Engineer: The target is the PduH protein from Streptococcus, possibly just one domain of it, and the binder is a nanobody.

Target sequence: MTIQLSNKPKIIFYIPKDSETTVFDQVGFGIEEEGIPFEYIQAESVEDVVLTAHRASHESSLLVGIAANKHDIVLHYRNLPKEKYVYRIKQYDGVGNRELRLLGTNAARLVKGVPFNTSSIFDVTF

Starting nanobody: QVQLQESGGGLVQAGGSLRLSCAASGSISSFDTVGWYRQAPGKQREFVAISRGAIPFYAGSVKGRFTISRDNAKNTVYLQMNSLEPEDTAVYYCNVENRYDGYWGQGTQVTVSA

Co-folded model of the target and the binder:
Amino acid sequence: MTIQLSNKPKIIFYIPKDSETTVFDQVGFGIEEEGIPFEYIQAESVEDVVLTAHRASHESSLLVGIAANKHDIVLHYRNLPKEKYVYRIKQYDGVGNRELRLLGTNAARLVKGVPFNTSSIFDVTF
Amino acid sequence: QVQLQESGGGLVQAGGSLRLSCAASGSISSFDTVGWYRQAPGKQREFVAISRGAIPFYAGSVKGRFTISRDNAKNTVYLQMNSLEPEDTAVYYCNVENRYDGYWGQGTQVTVSA
């Protein structure tokens, strides 16, 4: 039982080392409003944002990972192939708060296994 | 603890349909994720379809043609395969898993002739 106390479930969200977390506040709000905890991890480099999100999903005990580089943000799920992300927002600095929050909402919904709230801004591979 | 057995494979002509079933030896209601994977000769096993709760995901090559579903009361996972192509020829494996456990079936052969 002791190991389970040290492995609290969280979505893992990789961000660039030099990024302020406030850039991603709306994503975080969407996750937390659905009742799911998450944690930022600052990474030296997020050049391959898709593979980094996939790594995050494997590090997450909730099986869901998010990563951002300077331009894009990716939602991934452990059980998908490395290159087949769930959702991607390209050029997120040009995207409104509603869509950023909705990405977070959908990350939490993926954890729960309940239907997504879709948006035309989300790029998909599946 | 849980054993999975696929059935419904076989030989079918291109354009045809098959429905694969994956019967579990026990309850599957505790497994959040169910899936189908396939392996063609000389290739690595590849993702075909998975369902995380109510959220389905499909490989691009099968989207629109294949449908994953499950019936918890019958402890069975299904893959409906329509408009089959020779490139769909493979051994198909079912999988169920949750945060802690995952189980695989032994596979069923699907052969699609031109």

What is the site like?

Analyst: It combines loops with strand and helix residues. The target offers hydrophobic side chains, including Y77, L80, L110 and F116, alongside polar R78 and N79. Numbering runs sequentially along each chain, not by an antibody scheme. Every structure and binding outcome here is a computed prediction, not a measurement.

Engineer: The first trial makes two swaps in the binder, F57L/R99Y, in CDR2 and CDR3. How does it fare?

Analyst: It ranks far lower than the start. Binder F57 lies against target Y77, L80, V86, L110, F116 and F126, while R99 hydrogen-bonds to target S61 and the backbone of N7. The variant has no reliable placement, and neither swap can be blamed alone.

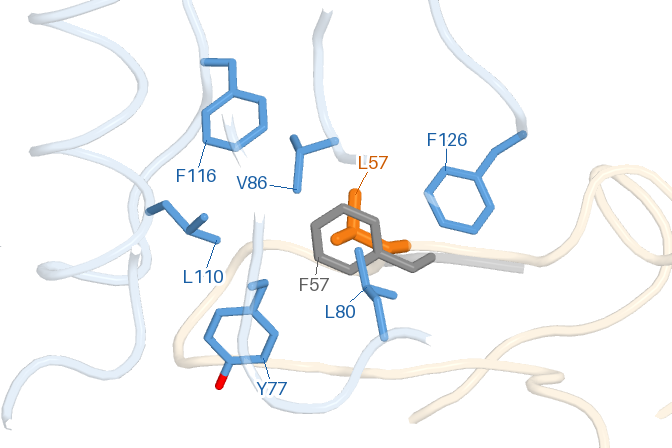
F57L beside target Y77, L80 and F116, with the old side chain gray, the new one orange and target residues blue. Throughout, dashed lines are the polar contacts of just the one model drawn; the text counts only contacts that most of the models share.

Engineer: What about I50H/I55W, both in CDR2?

Analyst: By the model, that design is far less likely to bind. Binder I50 meets target Y77, N79 and L80, and I55 nestles against L110, G113, V114 and F116. Added polarity at 50 or bulk at 55 could disturb this fit, but there is no trustworthy complex to show which.

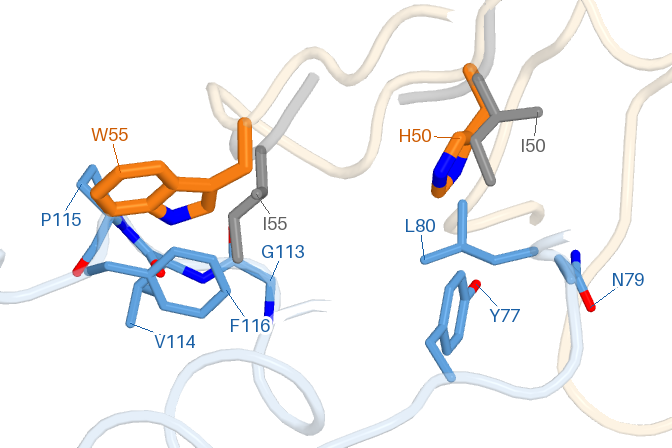
I50H/I55W with target Y77, N79, L80, V114 and F116.

Engineer: And I50K by itself?

Analyst: It also ranks far lower, with no dependable pose. Lysine puts a charge where isoleucine touches target Y77 and L80, so I infer that this spot prefers a nonpolar side chain.

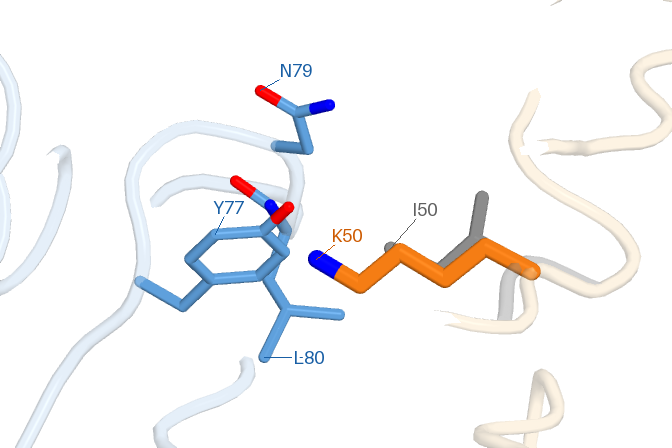
I50K near target Y77, N79 and L80.

Engineer: What happens with R52M/F57S in CDR2?

Analyst: Binding becomes far less likely in the model. Binder R52 leans on target Y77 and L110 and hydrogen-bonds to the backbone of L110 and V111. Methionine cannot donate those bonds, and serine removes the ring at 57. Either loss could explain why the variant cannot be placed confidently.

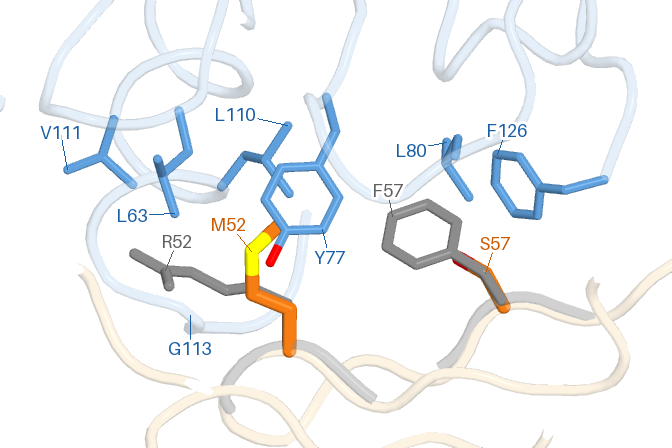
R52M/F57S among target Y77, L80, L110 and V111.

Engineer: How does F57G/Y100T compare?

Analyst: It ranks far below the start, and its position is uncertain. Binder Y100, in CDR3, has no lasting target contact, whereas glycine strips away a well-engaged side chain and loosens the backbone. That makes F57G the likelier cause, though the trial does not isolate it.

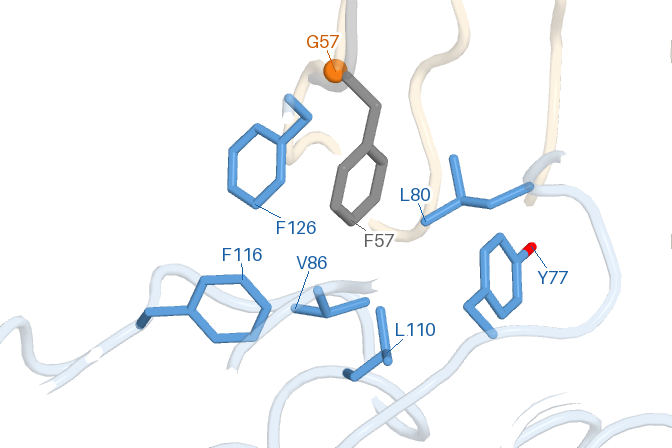
F57G with target Y77, L80, V86, L110, F116 and F126.

Engineer: What does R99I do in CDR3?

Analyst: It ranks higher and becomes the running best. The arginine's hydrogen bonds to target N7 and S61 give way to a hydrophobic contact with L63. Binder D32 now reaches L63 too, and binder T33 gains packing and a hydrogen bond with target N79. A branched nonpolar side chain apparently suits this leucine well enough to outweigh the lost bonds.

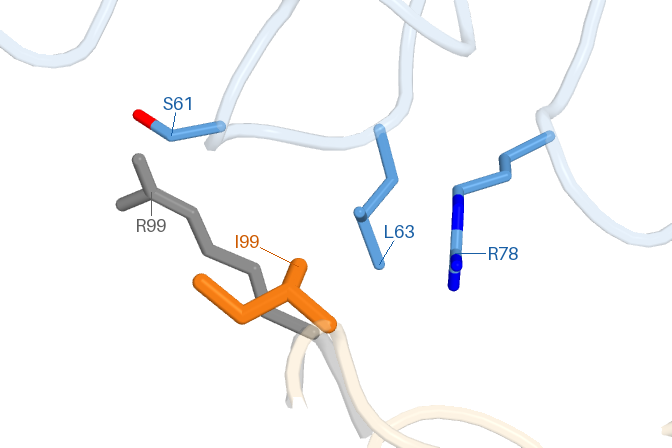
R99I beside target S61, L63 and R78.

Engineer: With I99 carried forward, what comes of D32N/P56L, in CDR1 and CDR2?

Analyst: The model finds it more likely to bind, so both swaps stay. Position 32 loses its charge and trades target L63 for a glancing contact with V111. Neither proline nor leucine at 56 steadily touches the target. Binder F57 rests on target Y77 again, as at the start, but T33 loses its hydrogen bonds to Y77 and N79. These contacts do not clearly explain the gain.

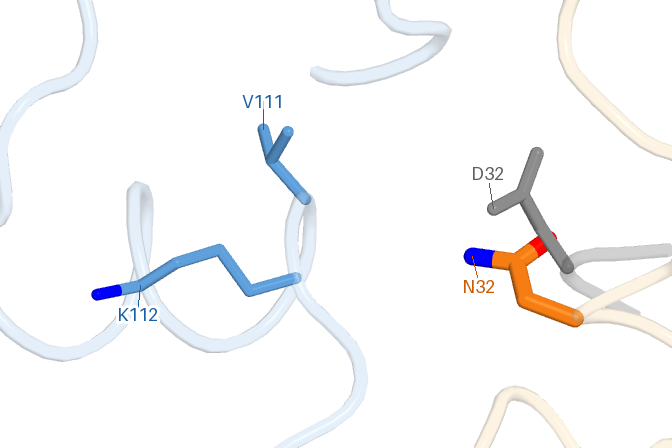
D32N near target V111 and K112.

Engineer: On that design, how does R52Y/I55N do?

Analyst: It ranks far lower, without a credible pose. Tyrosine is unlikely to reproduce arginine's bonds to the backbone of target L110 and V111, and asparagine brings a polar amide to the greasy surface of V114 and F116. Both may contribute.

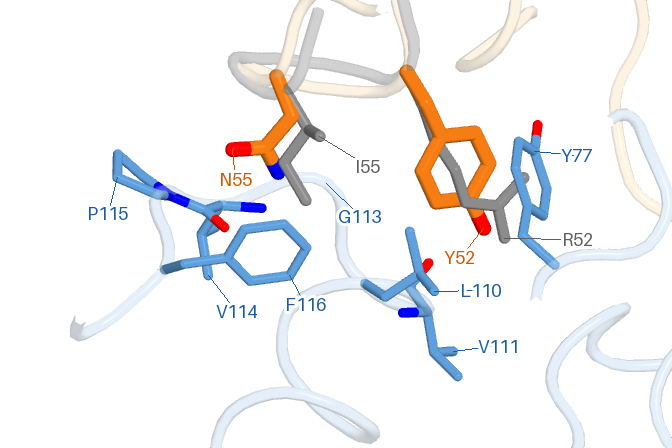
R52Y/I55N with target L110, V111, V114 and F116.

Engineer: And the single swap F57A?

Analyst: It is far less likely to bind, by the model, and finds no convincing placement. Here position 57 is isolated. A methyl group presumably cannot cover the surface that the ring spans across target Y77, L80, V86, L110 and F126.

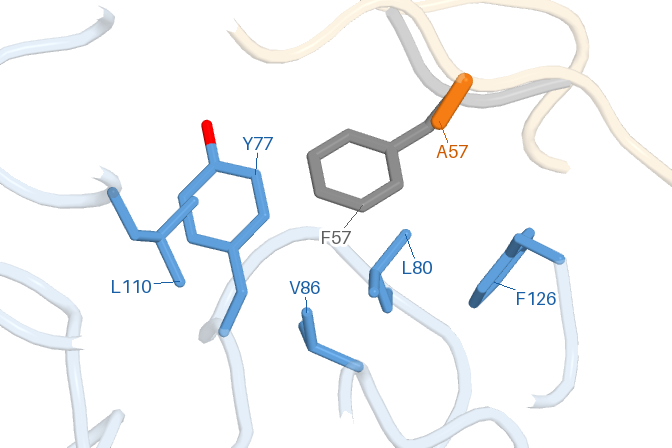
F57A among target Y77, L80, V86, L110 and F126.

Engineer: What about F57W?

Analyst: It ranks about the same, so the running best keeps F57. Tryptophan holds on to target Y77, L80, L110 and F126 but not V86, and the binder's framework residue F47 loses its contact with L80. The patch seems to accept either aromatic side chain.

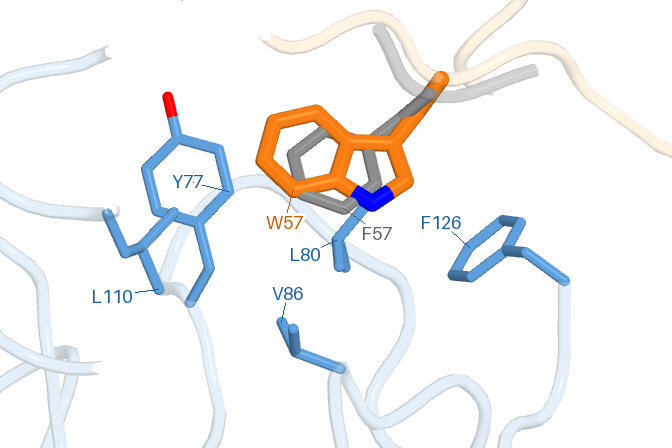
F57W beside target Y77, L80, V86, L110 and F126.

Engineer: How does R52F fare?

Analyst: The design falls far lower in rank, and no reliable complex emerges. Phenylalanine could in principle lie against target Y77, L110 and V111 as arginine does, but it cannot donate hydrogen bonds to backbone carbonyls. This suggests that those bonds, or arginine's slender reach, matter here.

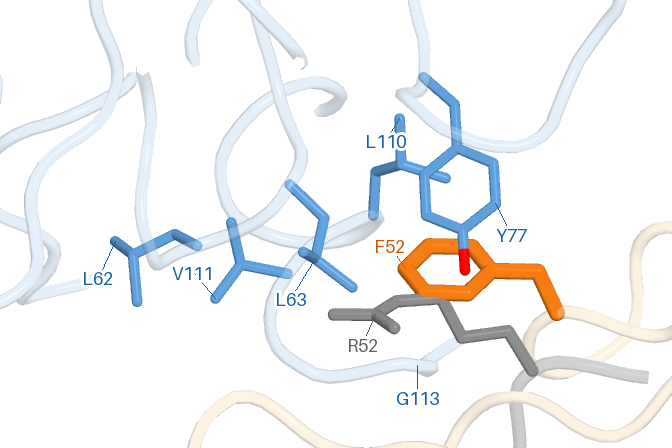
R52F with target Y77, L110 and V111.

Engineer: What about I50Q/E97Q, in CDR2 and CDR3?

Analyst: That pair is far less likely to bind, by the model. In the running best, I50 touches target N79, while E97 forms a salt bridge with target R78 and a hydrogen bond with N79. The swaps make 50 polar and remove the charge at 97. With the pose uncertain and both changed together, their shares are unknown.

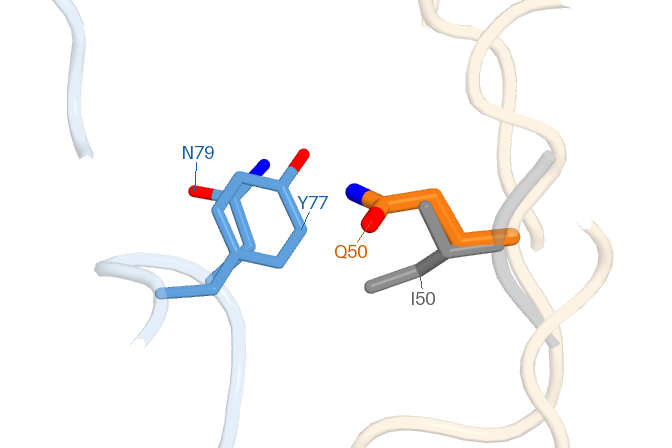
I50Q near target Y77 and N79.

Engineer: And I50M/R52M?

Analyst: It ranks far below the running best and cannot be placed with confidence. Methionine keeps 50 nonpolar beside target N79, though without isoleucine's branching. At 52 it cannot bond to the backbone of target L110 and V111, which fits the R52F result, but I50M may also have a cost.

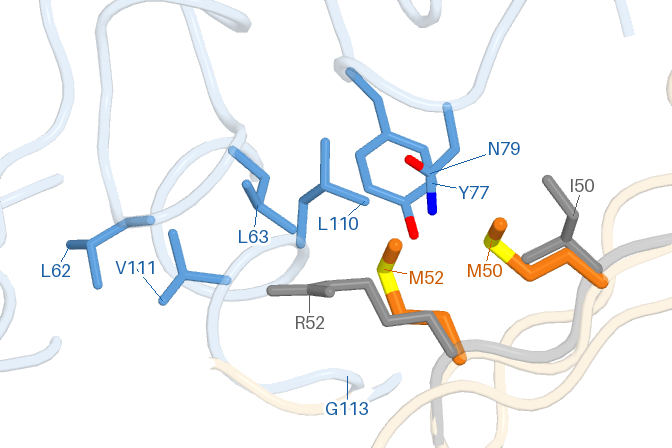
I50M/R52M among target Y77, N79, L110 and V111.

Engineer: What does T33I/F57W give, in CDR1 and CDR2?

Analyst: A higher rank, and both swaps enter the running best. Binder I33 only grazes target Y77 and N79, as threonine does, and also brushes L63. W57 exchanges target V86 for F116, binder I99 gains target L62, and binder F47 loses L80. Since F57W alone is neutral on the same background, T33I appears to make the difference, by itself or together with tryptophan. It may extend the binder's nonpolar surface near target L63.

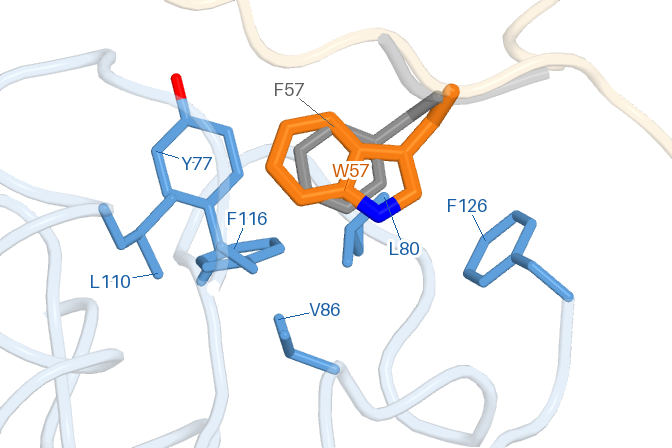
F57W with target Y77, L80, L110, F116 and F126.

Engineer: From there, how does I55L/I99F do?

Analyst: The model makes it far less likely to bind. L55 keeps the isoleucine's partners and adds target P115, and F99 still meets L62 and L63, so the contacts do not explain the drop. Side-chain shape may matter at either position, even when hydrophobic character is preserved.

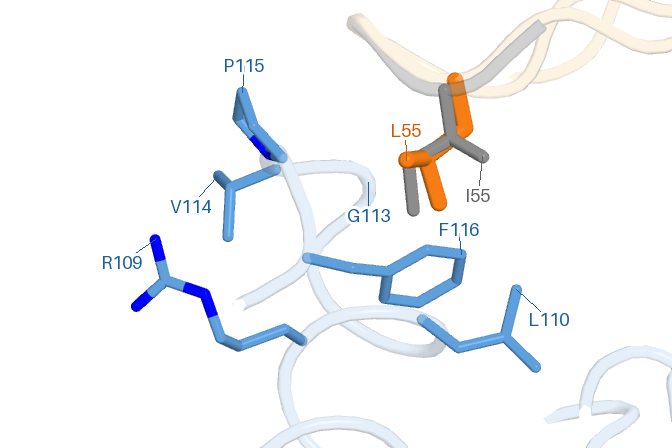
I55L beside target L110, G113, V114, P115 and F116.

Engineer: What about W57L?

Analyst: It ranks far lower. Leucine retains target Y77, L80 and F126 but no longer reaches L110 or F116. Binder R52 also stops resting against L110, although F47 regains L80. Hydrophobicity alone seems insufficient at 57, where the breadth of an aromatic ring probably helps span the patch.

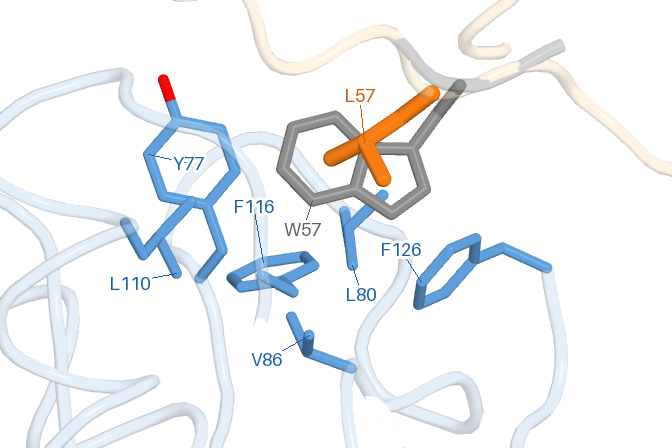
W57L among target Y77, L80, L110, F116 and F126.

Engineer: And R52K/I55W?

Analyst: It is less likely to bind, by the model. Arginine hydrogen-bonds to the backbone of target L62, L110 and V111, whereas lysine keeps the packing but only the V111 bond. W55 spreads to target V86, Y87, N106 and R109 and bonds to the backbone of R109 and V114, while binder A54 gains V114. The lost arginine bonds may outweigh these additions, or tryptophan may carry its own cost. A wider footprint does not guarantee a higher rank.

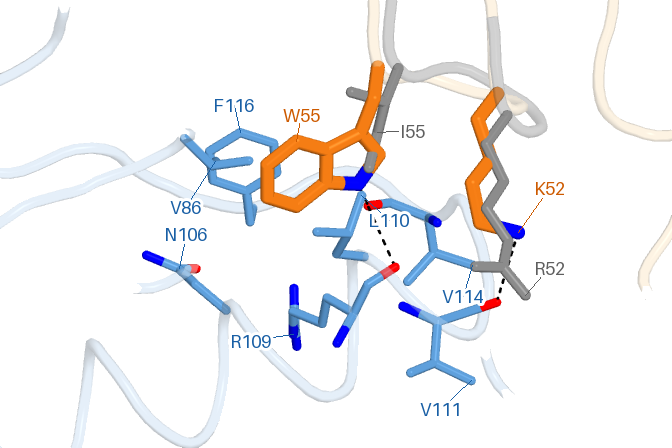
R52K/I55W with target N106, R109, L110, V111 and V114.

Engineer: Which design comes out best overall?

Analyst: The one carrying D32N/T33I/P56L/F57W/R99I. It ranks far higher than the start, and its interface is confidently predicted.

Final nanobody: QVQLQESGGGLVQAGGSLRLSCAASGSISSFNIVGWYRQAPGKQREFVAISRGAILWYAGSVKGRFTISRDNAKNTVYLQMNSLEPEDTAVYYCNVENIYDGYWGQGTQVTVSA

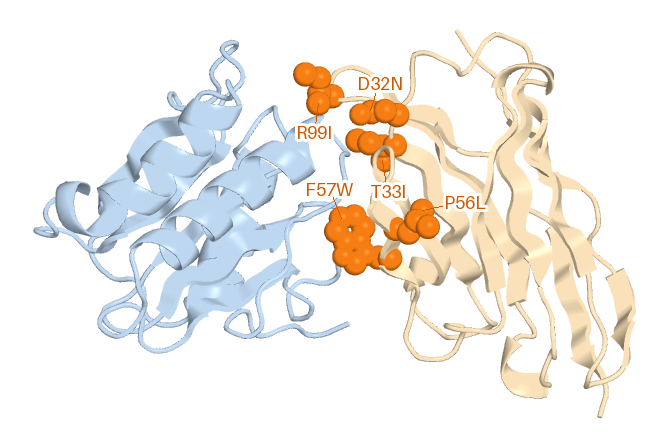
The whole final complex, with the target pale blue, the binder pale orange and side chains that differ from the start as orange spheres.

Engineer: So what does this target want from a binder?

Analyst: The predictions favor an interface centred on CDR2. Binder position 57 needs an aromatic side chain, phenylalanine or tryptophan, across target Y77, L80, L110 and F126. Position 52 favors arginine, which reaches the backbone of target L62, L110 and V111. Binder I50 rests on target N79 and L80, I55 fits against L110, V114 and F116, and A54 makes a backbone hydrogen bond with G113.

In CDR3, they favor isoleucine at 99 against target L62 and L63, and the best design keeps E97 paired with target R78. Binder I33 helps in the presence of W57, and N32 and L56 are supported only as a pair.

They argue against small or aliphatic residues at 57, phenylalanine at 52 and lysine at 50. Every other replacement of I50, R52, I55 or E97 also ranks lower, as do aromatics at 99, but those come only in paired swaps, so the case against each is less certain.